# Mutating an antibody Fv against a putative DNA-binding protein

The target is a putative DNA-binding protein from Alphaproteobacteria.

Target sequence: MPRRQPDALDRLIGRNIRQQRLKRGLSQTELADAIGIRFQQLQKYEKAKNRITASRLYLIARRLDVPFEVMFEG

Starting Fv, with heavy (HC) and light (LC) chains each numbered sequentially: VH: EVQLVQSGAEVKKPGESLKISCKGSGYTFTSFLMHWVRQAPGQRLEWMGSIETNDGEAAYNQKFKDRFVFSLDTSVSTAYLQISSLKAEDTAVYYCARARDQSYDYWGQGTTVTVSS VL: DIQMTQSPSSVSASVGDRVTITCSASQGDNGKLNWYQQKPGKAPKLLIYHDNKLQSGVPSRFSGSGSGTDFTLTISSLQPEDFATYYCQYVYQAYYTFGGGTKLEIK

The predicted pose of the binder on its target:
């Protein structure tokens, strides 16, 4: 059974997460801890190695204090 | 105990390049962002940017995105600031600072850079 | 860009005095403000983070107050070792903005 692969939207979301996190001065470890995941999982989201659930993306956007739609902007 | 130790003072001429090191010890180097801060003589502190120590990706203050490059060697827990095409206005003390939750709880001792003809 | 107005630019006071330093940001609503002490020839030292939280190892005579865009550092009983320049730092979204500094001189 072939694995689902991240697509262009997943890469866009990952870039936006990373850009917004760095603008807030948070390390991958700090953001991951704040939302209750391992930093390696966050790193995979930022690099689009894994697809992110909507609920987890919401927690990230809330912690970064950005509107949810920012994560989808190109 | 946490320490950030920077390389020594530099005296340079315009057009030259330099690379400042900042070695962290006493903590997990990759758990915190490293920031760079400049202080020109008699001036306020100025944020230059930050680098993610897990993967080496940097974010720059737009003012410094041209000639300033942040990099890392995580095998020796060291961050670097490279400045190319030095100008007299680059004369300043350059600090590295460990960022913890949007504050700088530890600072390097500073590296004084003097650029003169 | 965010502008930080730190005042006064200098203050002269006696040991035991209460000293108040203020910082105002030109914009921002939920920014965080940090306070640093810098002695001549030395790196800054974190005193107060996130508006009012005392950094470990910092004497309790230092306190921070304020929120939003207007913030205050208070030294409740000035000591001789408090001679230094004090900087605020406002962290809001993509901005890491330092104030102009307040030079504290001990009479």
């Amino acid at each position: 059974m072939p694995r689902r692969q991240p697509d262009a939207l997943d890469r866009l979301i990952g870039r936006n997460i990373r850009q917004q996190r760095l603008k807030r001065g948070l390390s991958q470890t700090e953001l991951a801890d704040a939302i209750g995941i391992r930093f390696q999982q966050l790193q995979k989201y930022e690099k689009a190695k894994n697809r992110i659930t909507a609920s987890r993306l919401y927690l990230i956007a809330r912690r970064l204090d950005v509107p949810f739609e920012v994560m989808f902007e190109g | 105990e946490v320490q950030l130790v920077q390389s020594g003072a530099e005296v340079k001429k315009p057009g030259e390049s330099l690379k400042i090191s900042c070695k962290g010890s006493g903590y997990t180097f990759t758990s915190f962002l490293m920031h760079w801060v400049r202080q020109a003589p008699g001036q306020r502190l100025e944020w230059m940017g930050s680098i993610e120590t897990n993967d080496g990706e940097a974010a720059y203050n737009q003012k410094f995105k041209d000639r300033f490059v942040f990099s890392l060697d995580t095998s020796v827990s060291t961050a670097y600031l490279q400045i190319s095409s030095l100008k007299a206005e680059d004369t300043a003390v350059y600090y590295c600072a460990r960022a913890r939750d949007q504050s700088y709880d530890y600072w390097g001792q500073g590296t004084t850079v003097t650029v003169s003809s | 860009d965010i502008q930080m107005t730190q005042s006064p630019s200098s203050v002269s006071a006696s040991v035991g005095d209460r000293v108040t330093i203020t910082c105002s940001a030109s914009q921002g609503d939920n920014g965080k403000l940090n306070w640093y002490q810098q002695k001549p020839g030395k790196a800054p030292k974190l005193l107060i983070y996130h508006d009012n939280k005392l950094q470990s190892g910092v004497p309790s005579r230092f306190s921070g107050s304020g929120s939003g865009t207007d913030f205050t550092l208070t030294i409740s009983s000035l000591q001789p070792e408090d001679f230094a320049t004090y900087y605020c730092q406002y962290v809001y979204q993509a901005y890491y903005t330092f104030g102009g500094g307040t030079k504290l001189e001990i009479k």

Every structure and binding outcome described here comes from computational prediction, not from measurement.

1. What happens with leucine in place of HC Phe32 and glycine in place of HC Asn54? Predicted affinity is higher, and this variant becomes the working design. HC Leu32 rests against target Glu30, which the phenylalanine only grazes. HC Gly54 trades the asparagine's hydrogen bond to target Gln28 and contact with Phe39 for a backbone hydrogen bond to target Gln43. Elsewhere, the HC Thr30 backbone bonds to target Thr29 and HC Glu57 forms a salt bridge with target Lys47, while HC Leu33 loses contact with target Leu22 and LC Tyr96 loses its bond to target Gly25. The two mutations arrive together, so neither can claim the gain alone.

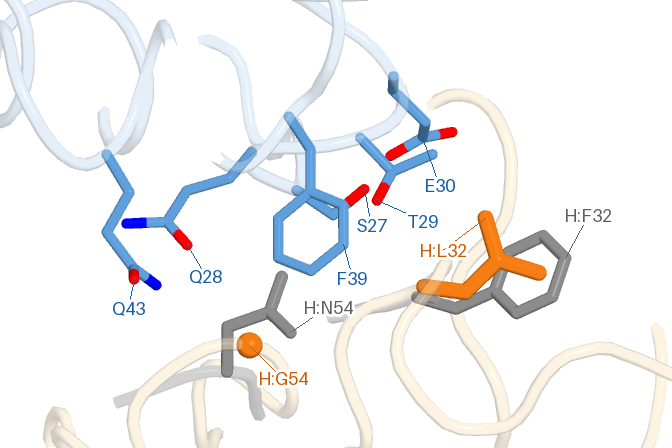
Leucine in place of HC Phe32 and glycine in place of HC Asn54, with old side chains gray, new ones orange, and target residues including Gln28, Glu30, Phe39 and Gln43 blue. In every panel, a dashed line is a polar contact in that particular model; some don't hold up in repeat predictions, and the text doesn't count them.

2. How does asparagine in place of HC Ser31 fare? It ranks lower, so serine stays. Both residues hydrogen-bond through their backbone to target Ser27 and lie against target Thr29, and these contacts do not explain the difference.

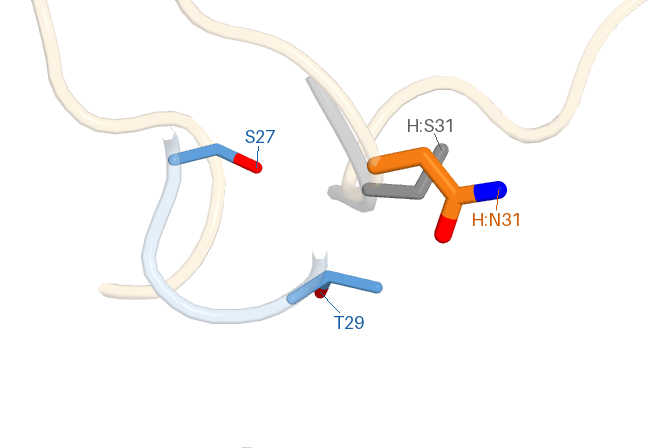
Asparagine in place of HC Ser31, beside target Ser27 and Thr29.

3. What about arginine in place of HC Ser31 with isoleucine in place of HC Leu32? The pair ranks far worse and is dropped. In the working design, these positions meet target Ser27, Thr29 and Glu30, but the variant cannot be placed reliably on the target. A long charged side chain next to one that branches near the backbone may disturb the fit of this first HC loop.

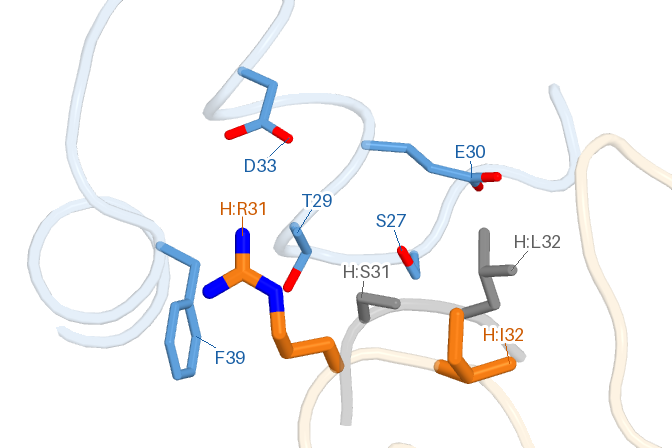
Arginine in place of HC Ser31 and isoleucine in place of HC Leu32, near target Ser27, Thr29 and Glu30.

4. What follows from lysine in place of HC Gly54 and glutamate in place of HC Asp55? Together they are predicted to diminish binding, and neither is kept. HC Lys54 leans on target Phe39 but lacks glycine's backbone bond to target Gln43. HC Glu55 retains the salt bridge to target Arg18, adds one to Lys47, and moves its hydrogen bond from Gln28 to Gln43. HC Glu52 leaves target Gln28 and picks up Arg18 and Leu22, HC Glu57 also meets that leucine, and HC Thr30 loses its bond to target Thr29. The new salt bridges may not make up for the lost backbone hydrogen bonds.

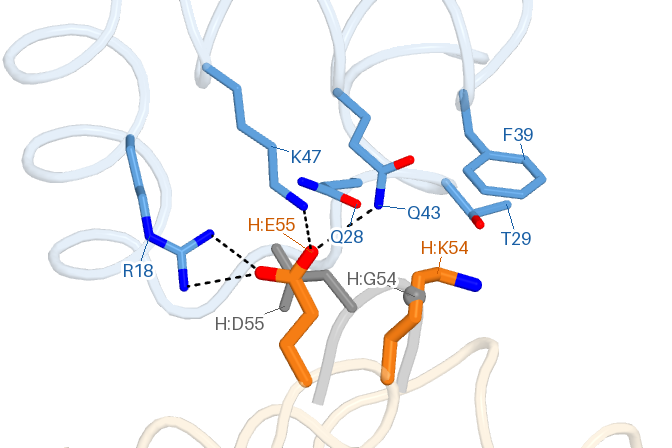
Lysine in place of HC Gly54 and glutamate in place of HC Asp55, with target Arg18, Gln28, Phe39, Gln43 and Lys47.

5. How does the design respond to asparagine in place of HC Ala99 and glycine in place of LC Ala94? Predicted affinity is much higher, and both mutations enter the working design. HC Ala99 has no lasting contact with the target, whereas asparagine hydrogen-bonds to the backbone of target Gly25. LC Ala94 only brushes target Leu22 and Lys23, whereas glycine forms a backbone-to-backbone hydrogen bond with Lys23, perhaps because losing the methyl group allows a closer approach. HC Leu33 also regains its contact with target Leu22. Both new bonds engage the target's main chain where a helix gives way to a loop, though this step does not separate their effects.

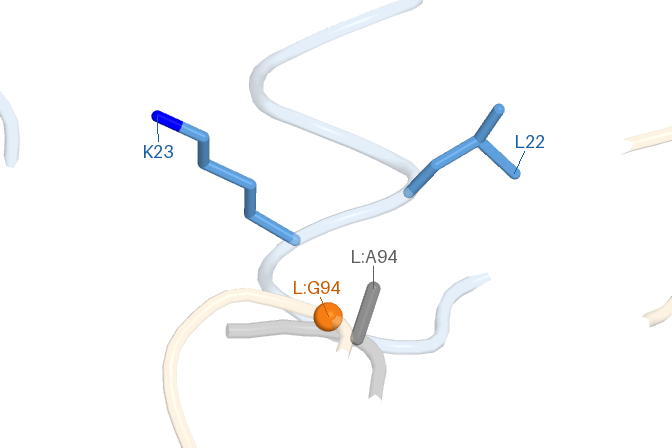
Glycine in place of LC Ala94, beside target Leu22 and Lys23.

6. What comes of threonine in place of HC Leu33 and tryptophan in place of LC Gln93? The combination is computed to be strongly unfavorable and is set aside. HC Leu33 lies across target Leu22, Gly25, Leu26 and Ser27, while LC Gln93 scarcely reaches target Lys23. The variant has no dependable bound structure. Threonine may be too small and polar to replace the leucine, or tryptophan may crowd the edge of the site.

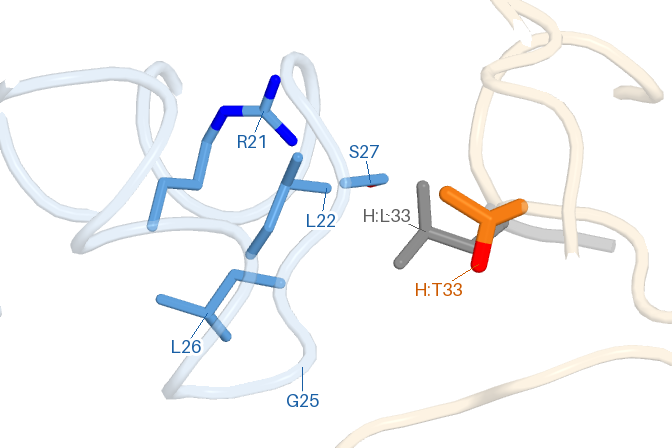
Threonine in place of HC Leu33, with target Leu22, Gly25, Leu26 and Ser27.

7. What does glycine in place of HC Leu33 do on its own? It ranks far lower, and leucine remains. No convincing binding arrangement emerges. Glycine removes the whole side chain that covers target Leu22 and the loop from Gly25 to Ser27, and this single mutation suggests that the packing there is central to the interface.

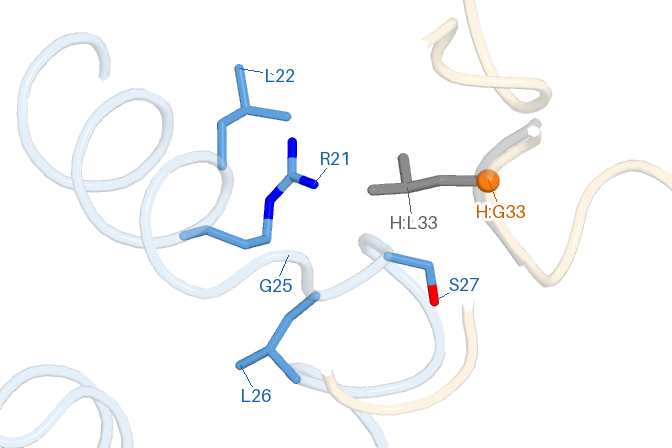
Glycine in place of HC Leu33, facing target Leu22 and Gly25 through Ser27.

8. How do valine in place of HC Leu32 and tyrosine in place of HC Gly54 fare? They are predicted to diminish binding sharply, so the working design stands. With the variant's position uncertain, the fate of the original contacts to target Glu30 and Gln43 is unknown. Valine may fall short of target Glu30, or the tyrosine ring may not fit where glycine brings its backbone up to target Gln43.

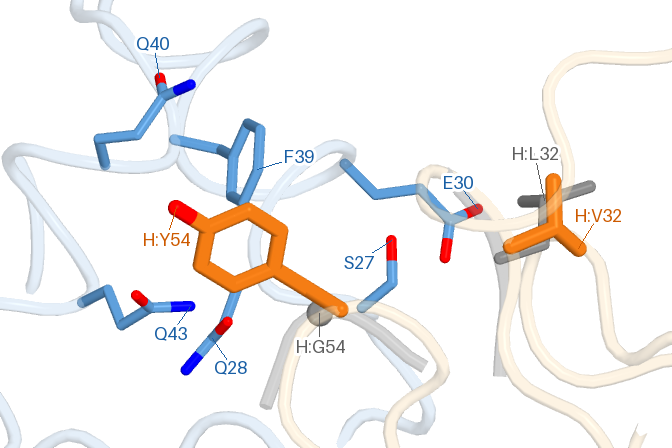
Valine in place of HC Leu32 and tyrosine in place of HC Gly54, overlaid on the working design's pose near target Glu30, Phe39 and Gln43.

9. What is the effect of tyrosine in place of HC Leu32 and lysine in place of HC Leu33? Predicted affinity is far lower, and both leucines are retained. There is no trustworthy model of this complex. Lysine would put a charge where leucine covers target Leu22 and Leu26, a plausible cost, although the bulkier tyrosine beside target Glu30 may also contribute.

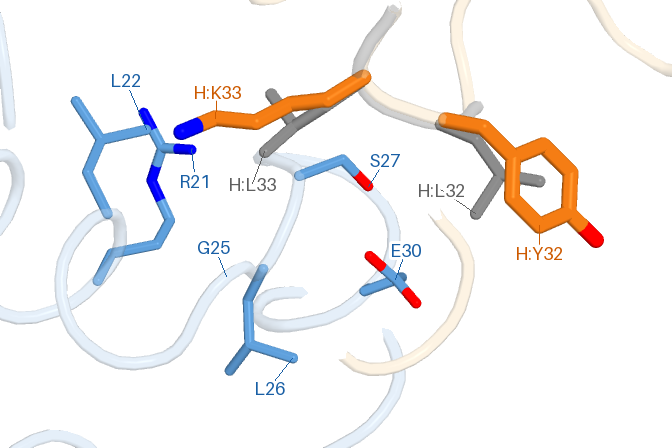
Tyrosine in place of HC Leu32 and lysine in place of HC Leu33, overlaid on the working design's pose near target Leu22, Leu26 and Glu30.

10. What happens with glutamine in place of HC Glu52? The variant ranks much worse and is discarded. HC Glu52 forms a salt bridge with target Arg21, and it also rests against target Gln28 and hydrogen-bonds to its backbone. Glutamine has nearly the same shape but no charge, and the Fv no longer finds a well-defined position. The charge pairing with target Arg21 therefore appears to be important.

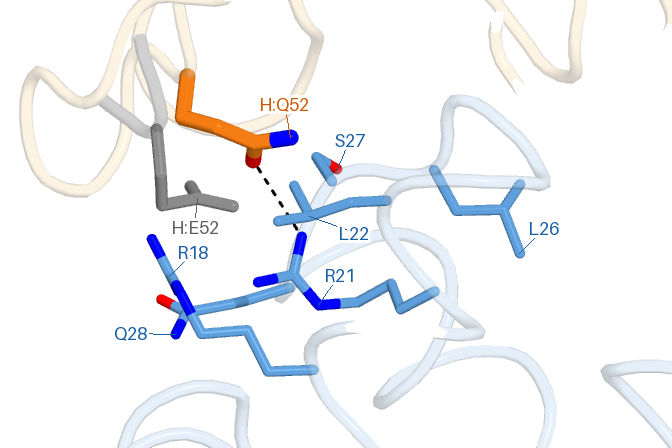
Glutamine in place of HC Glu52, with target Arg18, Arg21 and Gln28.

11. What about arginine in place of HC Gln102? It is predicted to boost binding and joins the working design. In the preceding working design, the glutamine simply lies against target Arg24. Arginine keeps that contact and adds a hydrogen bond to the same residue's backbone, while neighboring HC Asp101 gains a salt bridge to its side chain. These gains seem to outweigh the cost of bringing two positive charges close together.

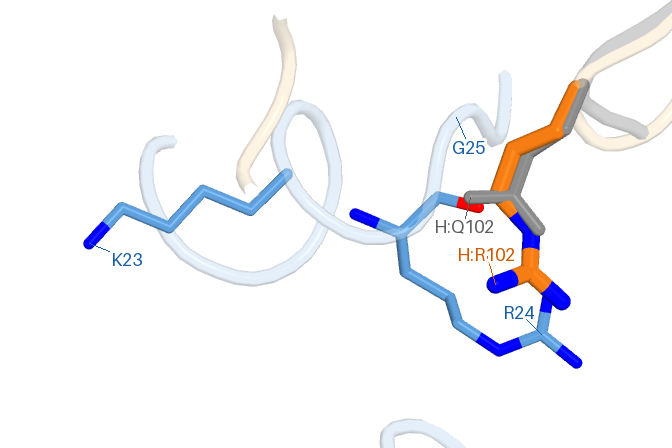
Arginine in place of HC Gln102, beside target Lys23, Arg24 and Gly25.

12. What follows from aspartate in place of both HC Ser31 and HC Glu52? This step is computed to be highly unfavorable and is not carried forward. The variant has no reliable binding geometry. Aspartate at HC position 52 keeps the charge but is one carbon shorter, so it may fail to reach both target Arg21 and Gln28. The added charge near target Ser27 and Thr29, where HC Ser31 sits, could also be responsible.

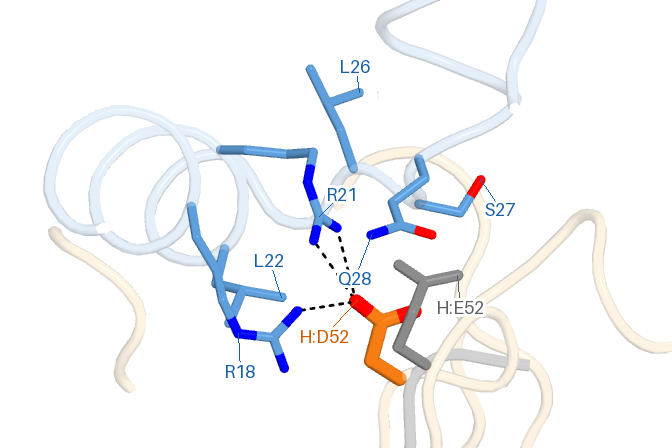
Aspartate in place of HC Glu52, with target Arg18, Arg21 and Gln28.

13. How does the design respond to threonine in place of HC Asp101 and aspartate in place of LC Gly94? It ranks much lower, and neither mutation is kept. HC Thr101 preserves the backbone bond to target Glu30 and adds a side-chain bond to it, but gives up the salt bridge with target Arg24 and the contact with Leu26. LC Asp94 only skims target Leu22 and Lys23, without glycine's backbone bond. HC Arg102 no longer holds its charge near target Arg24, but that relief apparently does not offset the losses.

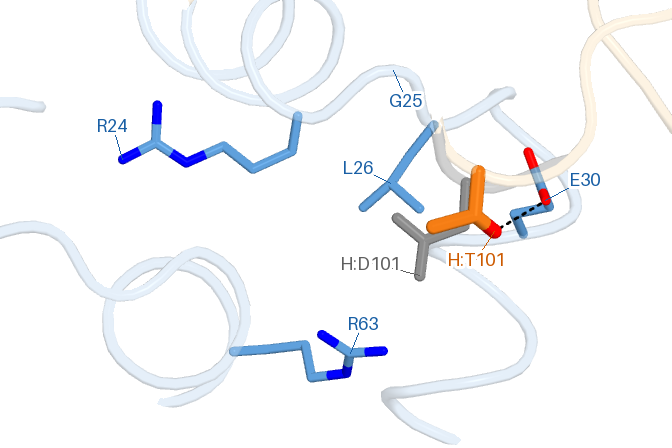
Threonine in place of HC Asp101, near target Arg24, Leu26, Glu30 and Arg63.

14. What comes of aspartate in place of HC Glu52 with phenylalanine in place of HC Asp101? Predicted affinity is much lower, leaving the working design as it is. The complex cannot be modelled with confidence. Shortening HC Glu52 may weaken its salt bridge to target Arg21, and phenylalanine cannot form the one to target Arg24. As in step 12, a second mutation obscures the cost of the shorter acid.

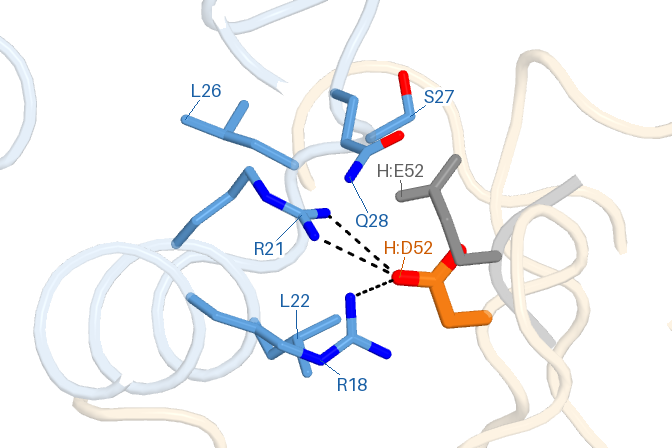
Aspartate in place of HC Glu52, facing target Arg21, Ser27 and Gln28.

15. What does proline in place of HC Thr30 do? It ranks about the same, and threonine stays. By this stage HC Thr30 makes only glancing contact with target Thr29, as does proline, which may be why the exchange matters so little.

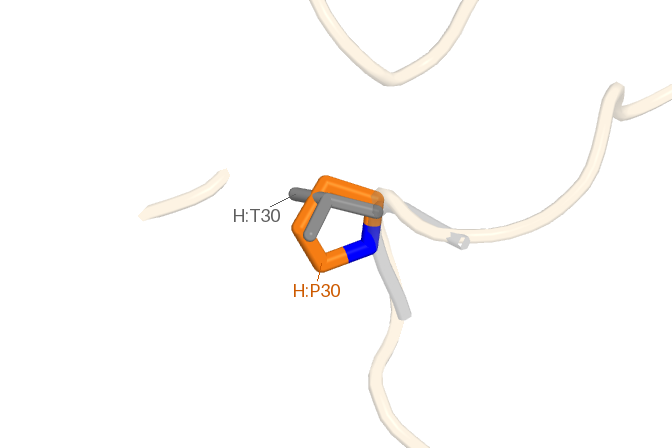
Proline in place of HC Thr30, with no target residue near enough to be shown.

The best design is the working design from step 11, which ranks far higher than the start and has a confidently predicted interface. It carries HC Leu32, HC Gly54, HC Asn99, HC Arg102 and LC Gly94.

Final sequence: VH: EVQLVQSGAEVKKPGESLKISCKGSGYTFTSLLMHWVRQAPGQRLEWMGSIETGDGEAAYNQKFKDRFVFSLDTSVSTAYLQISSLKAEDTAVYYCARNRDRSYDYWGQGTTVTVSS VL: DIQMTQSPSSVSASVGDRVTITCSASQGDNGKLNWYQQKPGKAPKLLIYHDNKLQSGVPSRFSGSGSGTDFTLTISSLQPEDFATYYCQYVYQGYYTFGGGTKLEIK

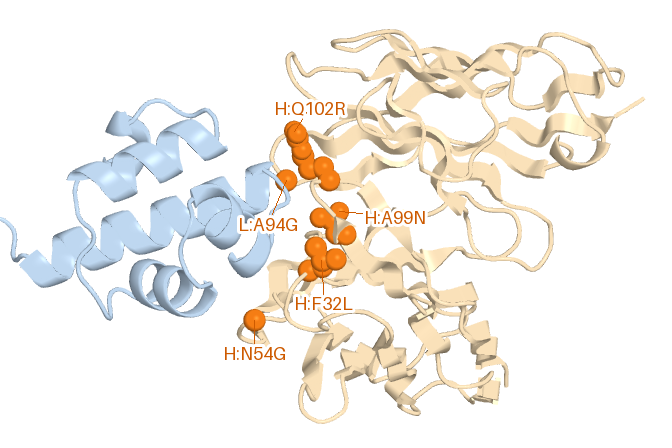
The whole final complex, with the target pale blue, the Fv pale orange, and side chains that differ from the start as orange spheres.

The predictions favor a binder that grips the target from Arg21 to Glu30, across a short loop and its flanking helices. They favor leucine at HC position 33 to cover target Leu22 and Leu26, and glutamate at HC position 52 to pair with target Arg21. Other acids meet the surrounding positive charges: HC Asp55 and HC Glu57 at target Arg18, HC Asp55 also at target Lys47, and HC Asp101 at target Arg24.

The favored designs also hydrogen-bond to the target's backbone, through LC Gly94 at Lys23, HC Arg102 at Arg24 and HC Asn99 at Gly25. They keep small residues at HC Ser31 and HC Gly54, with HC Leu32 against target Glu30.

The predictions argue against removing the HC Leu33 side chain, neutralizing HC Glu52 or enlarging HC Ser31. With less certainty, because the evidence comes from paired mutations, they also discourage shortening HC Glu52, putting a polar or charged residue at HC position 33, replacing HC Leu32 or HC Asp101, and adding side chains at HC Gly54 or LC Gly94.